User: What surface does this minibinder cover on its target, a DUF5348 domain-containing protein from Thermoanaerobacterium?

Target: MEVINGFVKWNYETDRYNIGGYDLHSGDFVDLWDNWSLRWICGRVEFRDGRYVLLTIDKEIKEFSLNQKAKFYNI

Starting binder: KFNFLFELPDRIGIVIFIVWFDAFEIVEEEAPDAPFEEKLKVALEAIEEVMEDLNEKYGGNPKKDAFNLSEEERKEIVEIANKHADKLLKKVFN

The predicted pose of the binder on its target:
């Protein structure tokens, strides 16, 4: 298992979010740093309503923000 | 509710996160109207099955070895999940 630290970017060639050089796919696990709560928000990447979002374990939908501090878990 | 589970940054911590996520997803699909306590109990009962399924999906790849768990590591995950479930039940009932 490899943990990739980075910032959320948009890959215009693939139309996918990218963390640390890795494009994200549905089913990928990601932590997003939430500046509001000062906590890591953990979830799974999901494609919903024509866009990629993070589905948290509490079943909340969290949208990606560009340049958001993040971790990708390359399992 | 579950975010503090995922403050475990090592391999075991991420496996616990994935196992809980998948176990709770099964419960939400099968019994969406059940009270939280029943969902948590069912998820705990599913944990070993979920670990086995994840090991079948991911454990054969040397570069993706998160679920190549020893018997000791599997027992540790179950123990942590039970301790966390007890904590959640105390919060709900207190």
């Amino acid at each position: 298992m490899e943990v990739i630290n980075g910032f959320v970017k948009w890959n215009y060639e693939t139309d996918r979010y990218n963390i640390g050089g890795y494009d994200l796919h549905s089913g990928d696990f990601v932590d997003l740093w939430d500046n509001w709560s000062l906590r890591w928000i953990c979830g799974r990447v999901e494609f919903r309503d024509g866009r990629y979002v993070l589905l948290t374990i509490d079943k909340e939908i969290k949208e990606f923000s560009l340049n958001q501090k993040a971790k990708f878990y390359n399992i | 509710k579950f975010n503090f589970l995922f403050e475990l940054p090592d391999r075991i911590g991420i496996v616990i996160f994935i196992v809980w996520f998948d176990a709770f997803e099964i419960v939400e699909e099968e019994a969406p109207d059940a009270p939280f306590e029943e969902k948590l109990k069912v998820a705990l009962e599913a944990i070993e099955e979920v670990m086995e399924d994840l090991n079948e999906k991911y454990g054969g790849n040397p570069k993706k070895d998160a679920f190549n768990l020893s018997e000791e590591e599997r027992k540790e995950i179950v123990e942590i999940a039970n301790k966390h479930a007890d904590k959640l039940l105390k919060k709900v009932f207190n």

Model: It covers a largely hydrophobic patch of strands and loops, including target Phe29, Cys42 and Ile57, bordered by charged residues such as Arg44. The binder's second helix supplies most of the contact. All structures and outcomes here are computed, and none has been confirmed by experiment.

User: How does the binder fare with glutamine in place of Phe6, leucine in place of both Asp22 and Glu25, and glycine in place of Lys64?

Model: Phe6 rests on target Cys42, both acids pair with target Arg44, and Lys64 touches target Ile75. This candidate ranks worse than the start and has no reliable placement. Lost salt bridges may contribute, but the mutations cannot be separated.

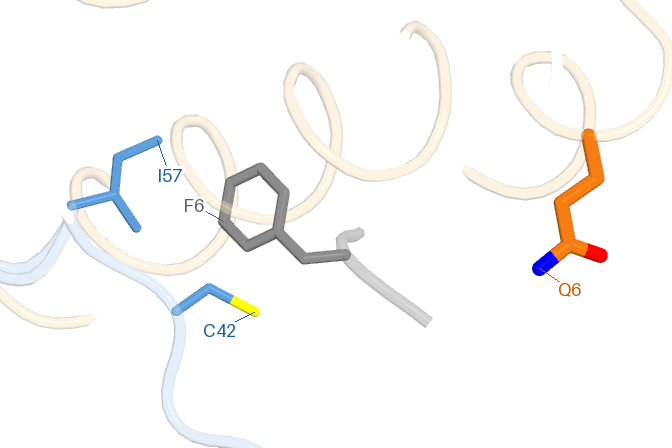
Glutamine in place of Phe6, overlaid on the earlier pose near target Cys42 and Ile57, with the old side chain gray, the new orange and the target blue. Throughout, dashed lines are the polar contacts of just the one model drawn; the description keeps to bonds found in a majority of the models.

User: What about aspartate in place of both Glu25 and Glu28?

Model: These second-helix glutamates reach target Arg44 and Lys59, respectively. Shortening them is predicted to diminish binding, and the docking becomes uncertain. Charge is preserved, so reach or helix stability probably matters.

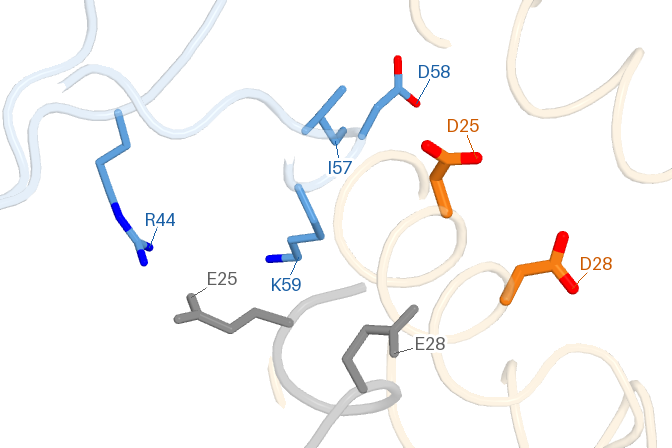
Aspartates in place of Glu25 and Glu28, overlaid on the earlier pose near target Arg44 and Lys59.

User: And isoleucine in place of Phe2, with tyrosine in place of Ile14?

Model: Phe2, in the opening loop, touches target Ile57, while Ile14 lies against target Met1 and Tyr73. The candidate is predicted to bind worse. No dependable structure shows why, though tyrosine may be too bulky.

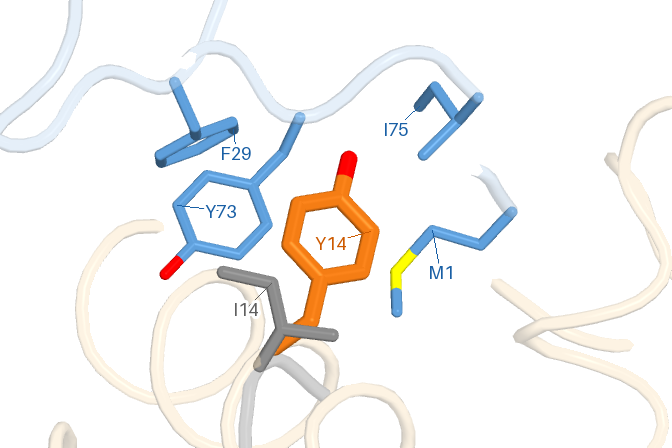
Tyrosine in place of Ile14, near target Met1, Phe29 and Tyr73.

User: What happens with aspartate in place of Lys1 and tyrosine in place of Phe6?

Model: Lys1 makes a backbone hydrogen bond to target Asp58, and Phe6, in the first helix, meets target Cys42. This candidate ranks far better and becomes the current lead. Asp1 forms a salt bridge with target Arg39, while Tyr6 lies against target Trp40 and hydrogen-bonds to target Asp31. Binder Asp10 and Phe24 also gain contacts. Tyrosine plausibly suits this partly polar site by adding a hydroxyl to the ring, though either mutation could drive the gain.

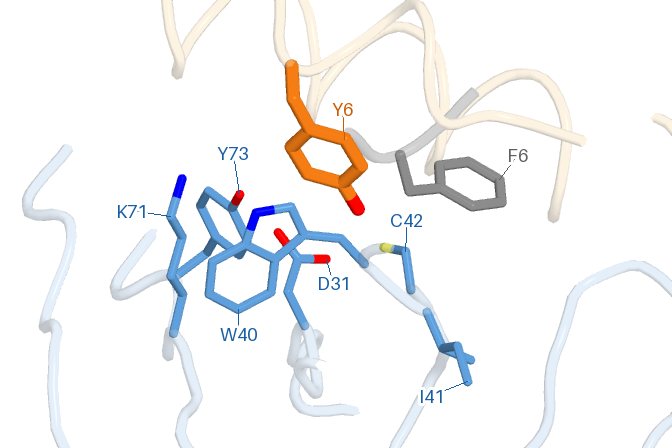
Tyrosine in place of Phe6 near target Asp31 and Trp40, with the old binder overlaid on the new pose.

User: How about serine in place of Asp10, threonine in place of Lys64, and leucine in place of both Ile14 and Ala66?

Model: Asp10 touches target Val3, and Ile14 target Met1 and Tyr73. In a binder loop, Lys64 grazes target Ile75, and Ala66 contacts both it and target Met1. The candidate is predicted to bind far worse than the current lead, with no settled pose. The leucines might fit poorly around target Met1.

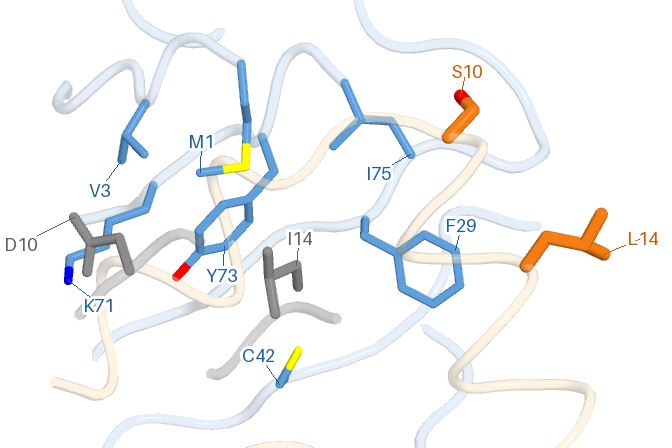
Serine in place of Asp10 and leucine in place of Ile14, overlaid on the earlier pose near target Val3 and Tyr73.

User: And leucine in place of Asp1, with tryptophan in place of Phe21?

Model: Asp1 pairs with target Arg39, and Phe21 nestles among target Phe29, Arg44, Leu55, Thr56 and Ile57. Together the mutations rank worse. Trp21 keeps those neighbors, but Leu1 loses the salt bridge and binder Glu28 leaves target Lys59, which may contribute.

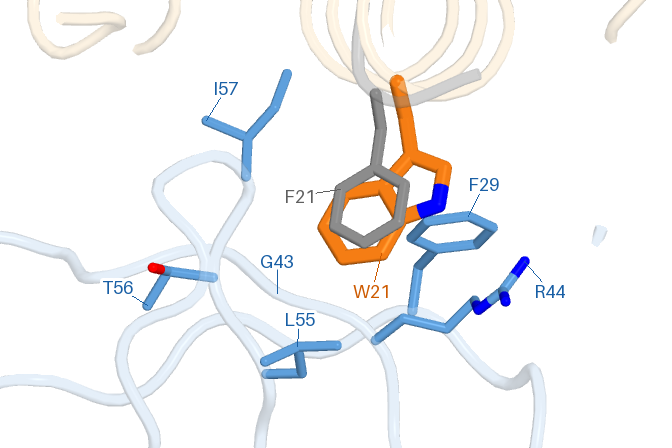
Tryptophan in place of Phe21, among target Phe29, Arg44 and Leu55.

User: What does proline in place of Arg11 do?

Model: Arg11, early in the second helix, leans on target Met1. Proline is predicted to diminish binding. It keeps that contact and binder Tyr6 gains target Cys42, but binder Asp10 and Ala66 lose target Val3 and Ile75, respectively. Its rigid ring may shift the helix.

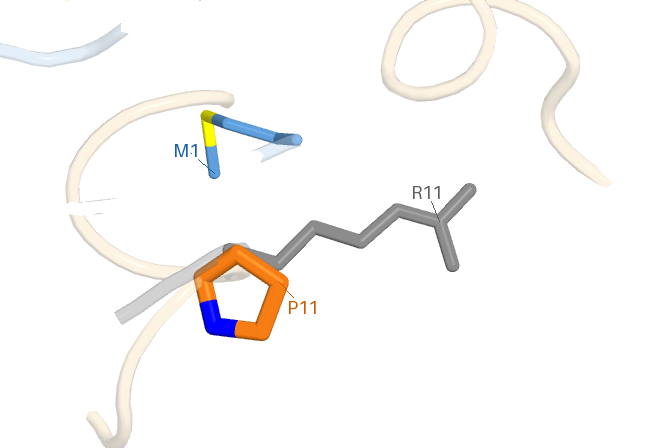
Proline in place of Arg11, beside target Met1.

User: And glutamine in place of Phe21?

Model: Phe21 fills the site between target Phe29 and Ile57. This single mutation ranks far worse, leaving no trustworthy pose. A smaller, polar side chain probably cannot replace the ring's broad hydrophobic contact.

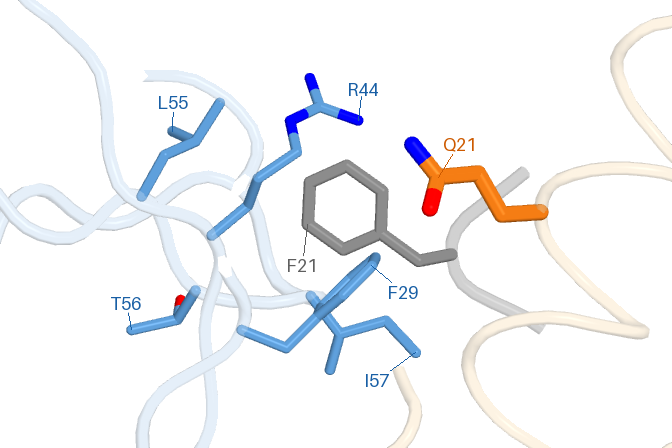
Glutamine in place of Phe21, near target Phe29, Leu55 and Ile57.

User: What about glutamate in place of Asp10 and valine in place of Ile14?

Model: Asp10 meets target Val3, and Ile14 target Met1 and Tyr73. The candidate is predicted to bind worse. Those contacts persist and Glu10 adds a salt bridge to target Lys71, so the contacts do not explain the result.

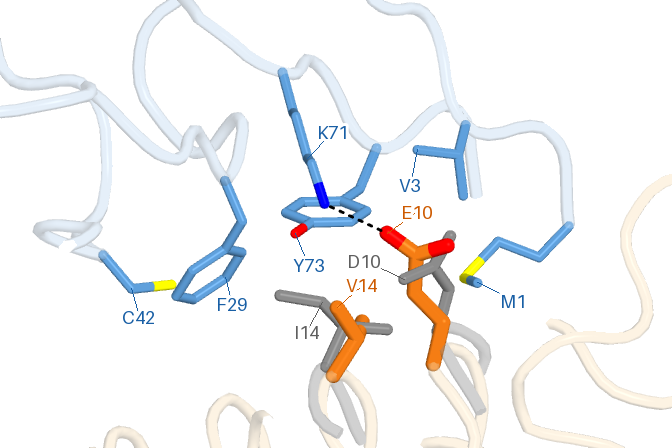
Valine in place of Ile14 and glutamate in place of Asp10, near target Val3, Lys71 and Tyr73.

User: How does valine in place of Phe24 compare?

Model: Phe24, on the second helix, lies against target Ile57. Valine is predicted to boost binding and joins the current lead. It only brushes the target, but Leu88 and Val92 of the binder's fourth helix now reach target Ile57 and Asp58, while binder Phe2 lets go. Removing the ring may let that helix approach.

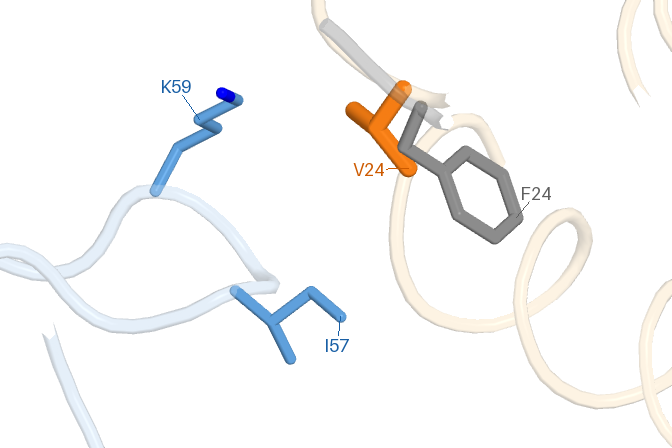
Valine in place of Phe24, near target Ile57 and Lys59.

User: What about tryptophan in place of Phe21, now with lysine in place of Ala66?

Model: Phe21 occupies its site beside target Phe29, and Ala66 touches target Met1 and Ile75. The pair ranks better, and both are carried forward. Trp21 retains the same neighbors, Lys66 hydrogen-bonds to target Met1 backbone to backbone, and binder Asp10 pairs with target Lys71. Tryptophan also appears in a lower-ranked candidate, so the accompanying changes seem to matter.

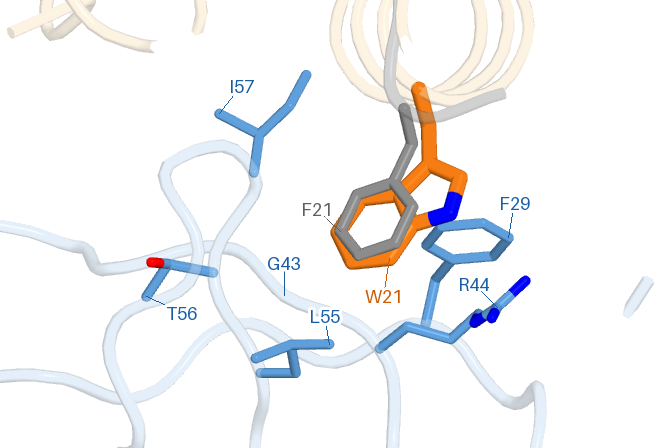
Tryptophan in place of Phe21, beside target Phe29, Thr56 and Ile57.

User: And tyrosine in place of both Val15 and Leu88?

Model: Val15 skims target Met1, and Leu88 rests on target Ile57. This candidate is predicted to bind far worse. Tyr88 hydrogen-bonds to the backbone of Ile57, but binder Trp21 and Val24 lose their hold on that residue. The new ring may displace more valuable packing.

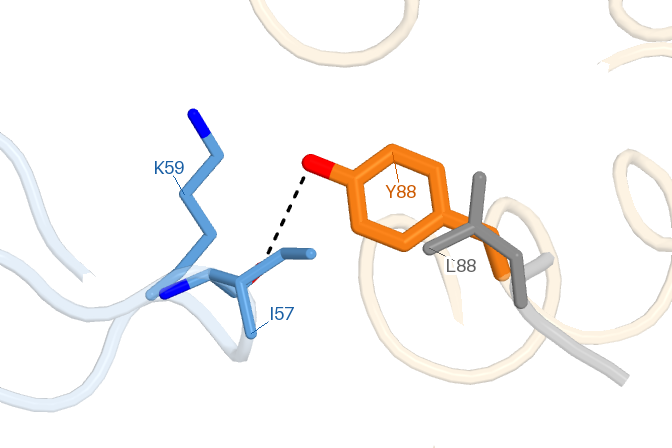
Tyrosine in place of Leu88, near target Ile57 and Lys59.

User: What follows from tyrosine in place of Asp10, tryptophan in place of Ile14, methionine in place of Ile18 and valine in place of Lys66?

Model: Asp10 contacts target Val3 and Lys71, the isoleucines cover target Met1, Tyr73 and Phe29, and Lys66 meets target Met1 and Ile75. The combination ranks far worse and cannot be placed with confidence. Crowding by the larger rings is one possible cause.

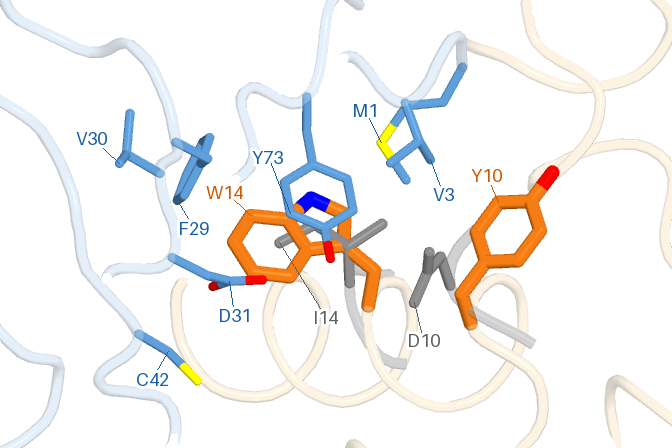
Tryptophan in place of Ile14 and tyrosine in place of Asp10, near target Val3, Phe29 and Tyr73.

User: How about aspartate in place of Asn3, proline in place of both Asp10 and Asp65, and alanine in place of Lys66?

Model: Asn3 hardly reaches target Arg39 and Trp40, Asp65 has no steady partner, and Asp10 and Lys66 sit as just described. These mutations are predicted to boost binding and enter the current lead. Asp3 forms a salt bridge with target Arg39, Pro10 touches target Val3, Pro65 meets target Met1, and Ala66 shares a backbone hydrogen bond with target Ile75. Prolines may steady the helix start and loop, though no mutation is isolated.

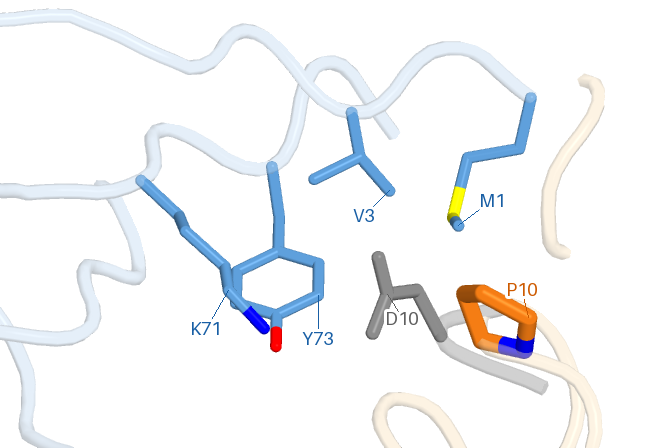
Proline in place of Asp10, near target Val3 and Lys71.

User: And threonine in place of Asp1, with proline in place of Asp3?

Model: Both aspartates pair with target Arg39. The candidate ranks about the same, so the current lead stays. Thr1 still touches Arg39, and Pro3 has no consistent contact. These salt bridges seem dispensable, perhaps because water competes for charges at the rim.

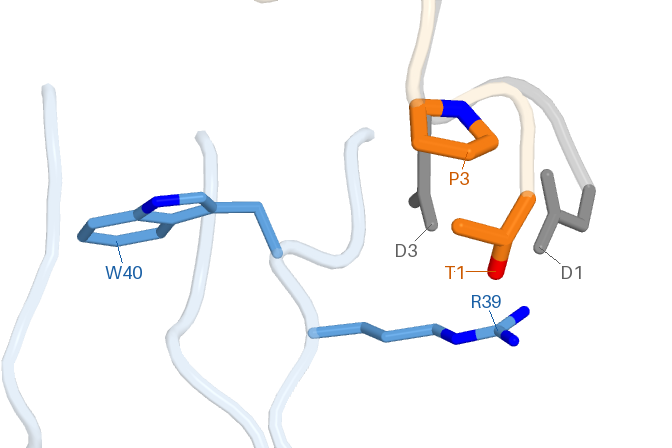
Threonine in place of Asp1 and proline in place of Asp3, near target Arg39 and Trp40.

User: What about proline in place of Phe17 and glutamate in place of Leu88?

Model: Phe17 covers target Phe29, Cys42 and Gly43, and both residues contact target Ile57. The result is predicted to bind far worse, with no clear docking. Proline in mid-helix probably disrupts the backbone, while glutamate brings charge to a hydrophobic contact.

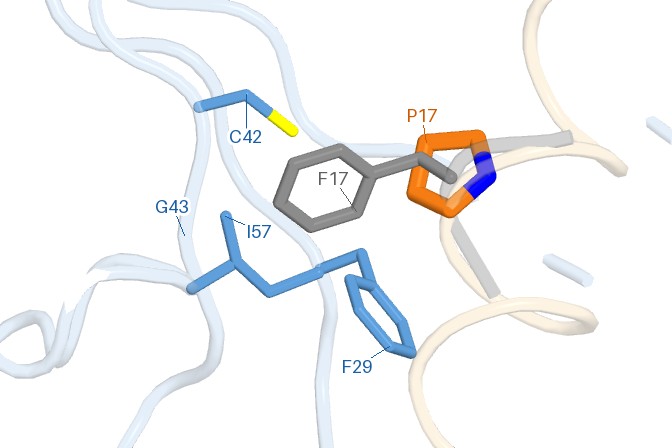
Proline in place of Phe17, near target Phe29, Cys42 and Gly43.

User: And asparagine in place of Asp1, arginine in place of Ile14, isoleucine in place of Leu88 and methionine in place of Lys91?

Model: Asp1 pairs with target Arg39, and Lys91 with target Asp58. Ile14 contacts target Met1, Phe29, Tyr73 and Ile75, and Leu88 target Ile57. This candidate ranks worse. Arg14 gains a salt bridge to target Asp31 and a hydrogen bond to target Tyr73, but both earlier pairings vanish, and Ile88 and Met91 make only glancing contact. A looser fourth helix may outweigh the gains.

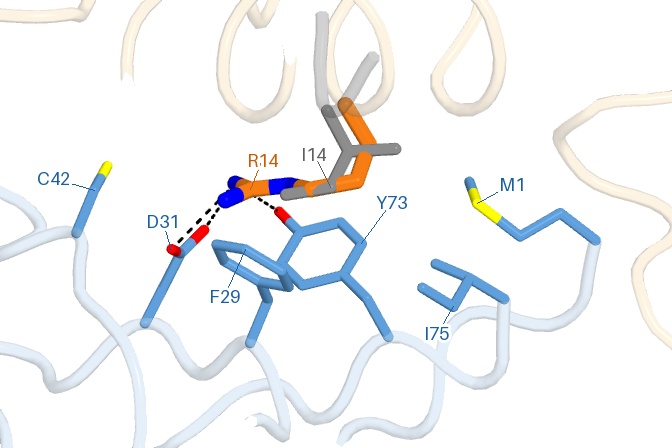
Arginine in place of Ile14, near target Phe29, Asp31 and Tyr73.

User: Which candidate ranks best overall?

Model: The one that introduces Asp3, Pro10 and Pro65 while keeping Asp1, Tyr6, Trp21 and Val24. Its interface is confidently modelled, and it is predicted to bind far better than the start.

Its sequence: DFDFLYELPPRIGIVIFIVWWDAVEIVEEEAPDAPFEEKLKVALEAIEEVMEDLNEKYGGNPKKPAFNLSEEERKEIVEIANKHADKLLKKVFN

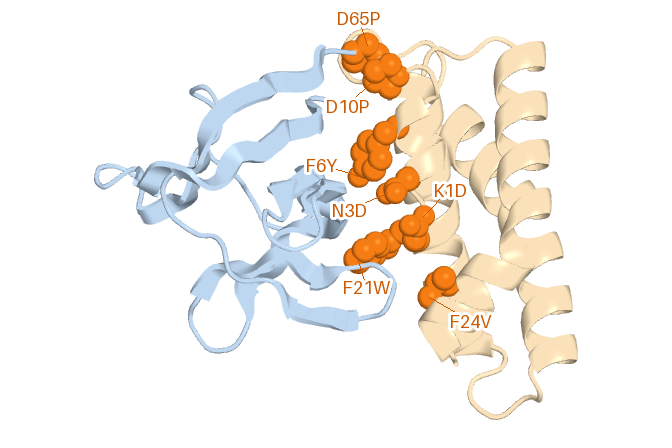
The whole final complex, with the target pale blue, the binder pale orange and side chains that differ from the start as orange spheres.

User: What does this target want from a binder?

Model: The predictions favor a hydrophobic helix face over target Phe29, built from binder Ile14, Phe17, Ile18 and an aromatic ring at position 21. Near target Ile57, they favor a small side chain at binder position 24, with Leu88 and Val92 alongside.

Around that core, the best candidate sets Tyr6 against target Asp31 and Trp40, and compact Pro10, Pro65 and Ala66 near the target's chain ends. Binder Glu25, Glu28 and Lys91 complement target Arg44, Lys59 and Asp58, while acids facing target Arg39 appear optional.

The predictions disfavor glutamine at binder position 21 and proline at 11. Less certainly, since the mutations come in groups, they disfavor proline at 17, shorter acids at 25 and 28, and replacing Ile14 or Leu88. An added polar bond seems a poor trade for lost hydrophobic packing.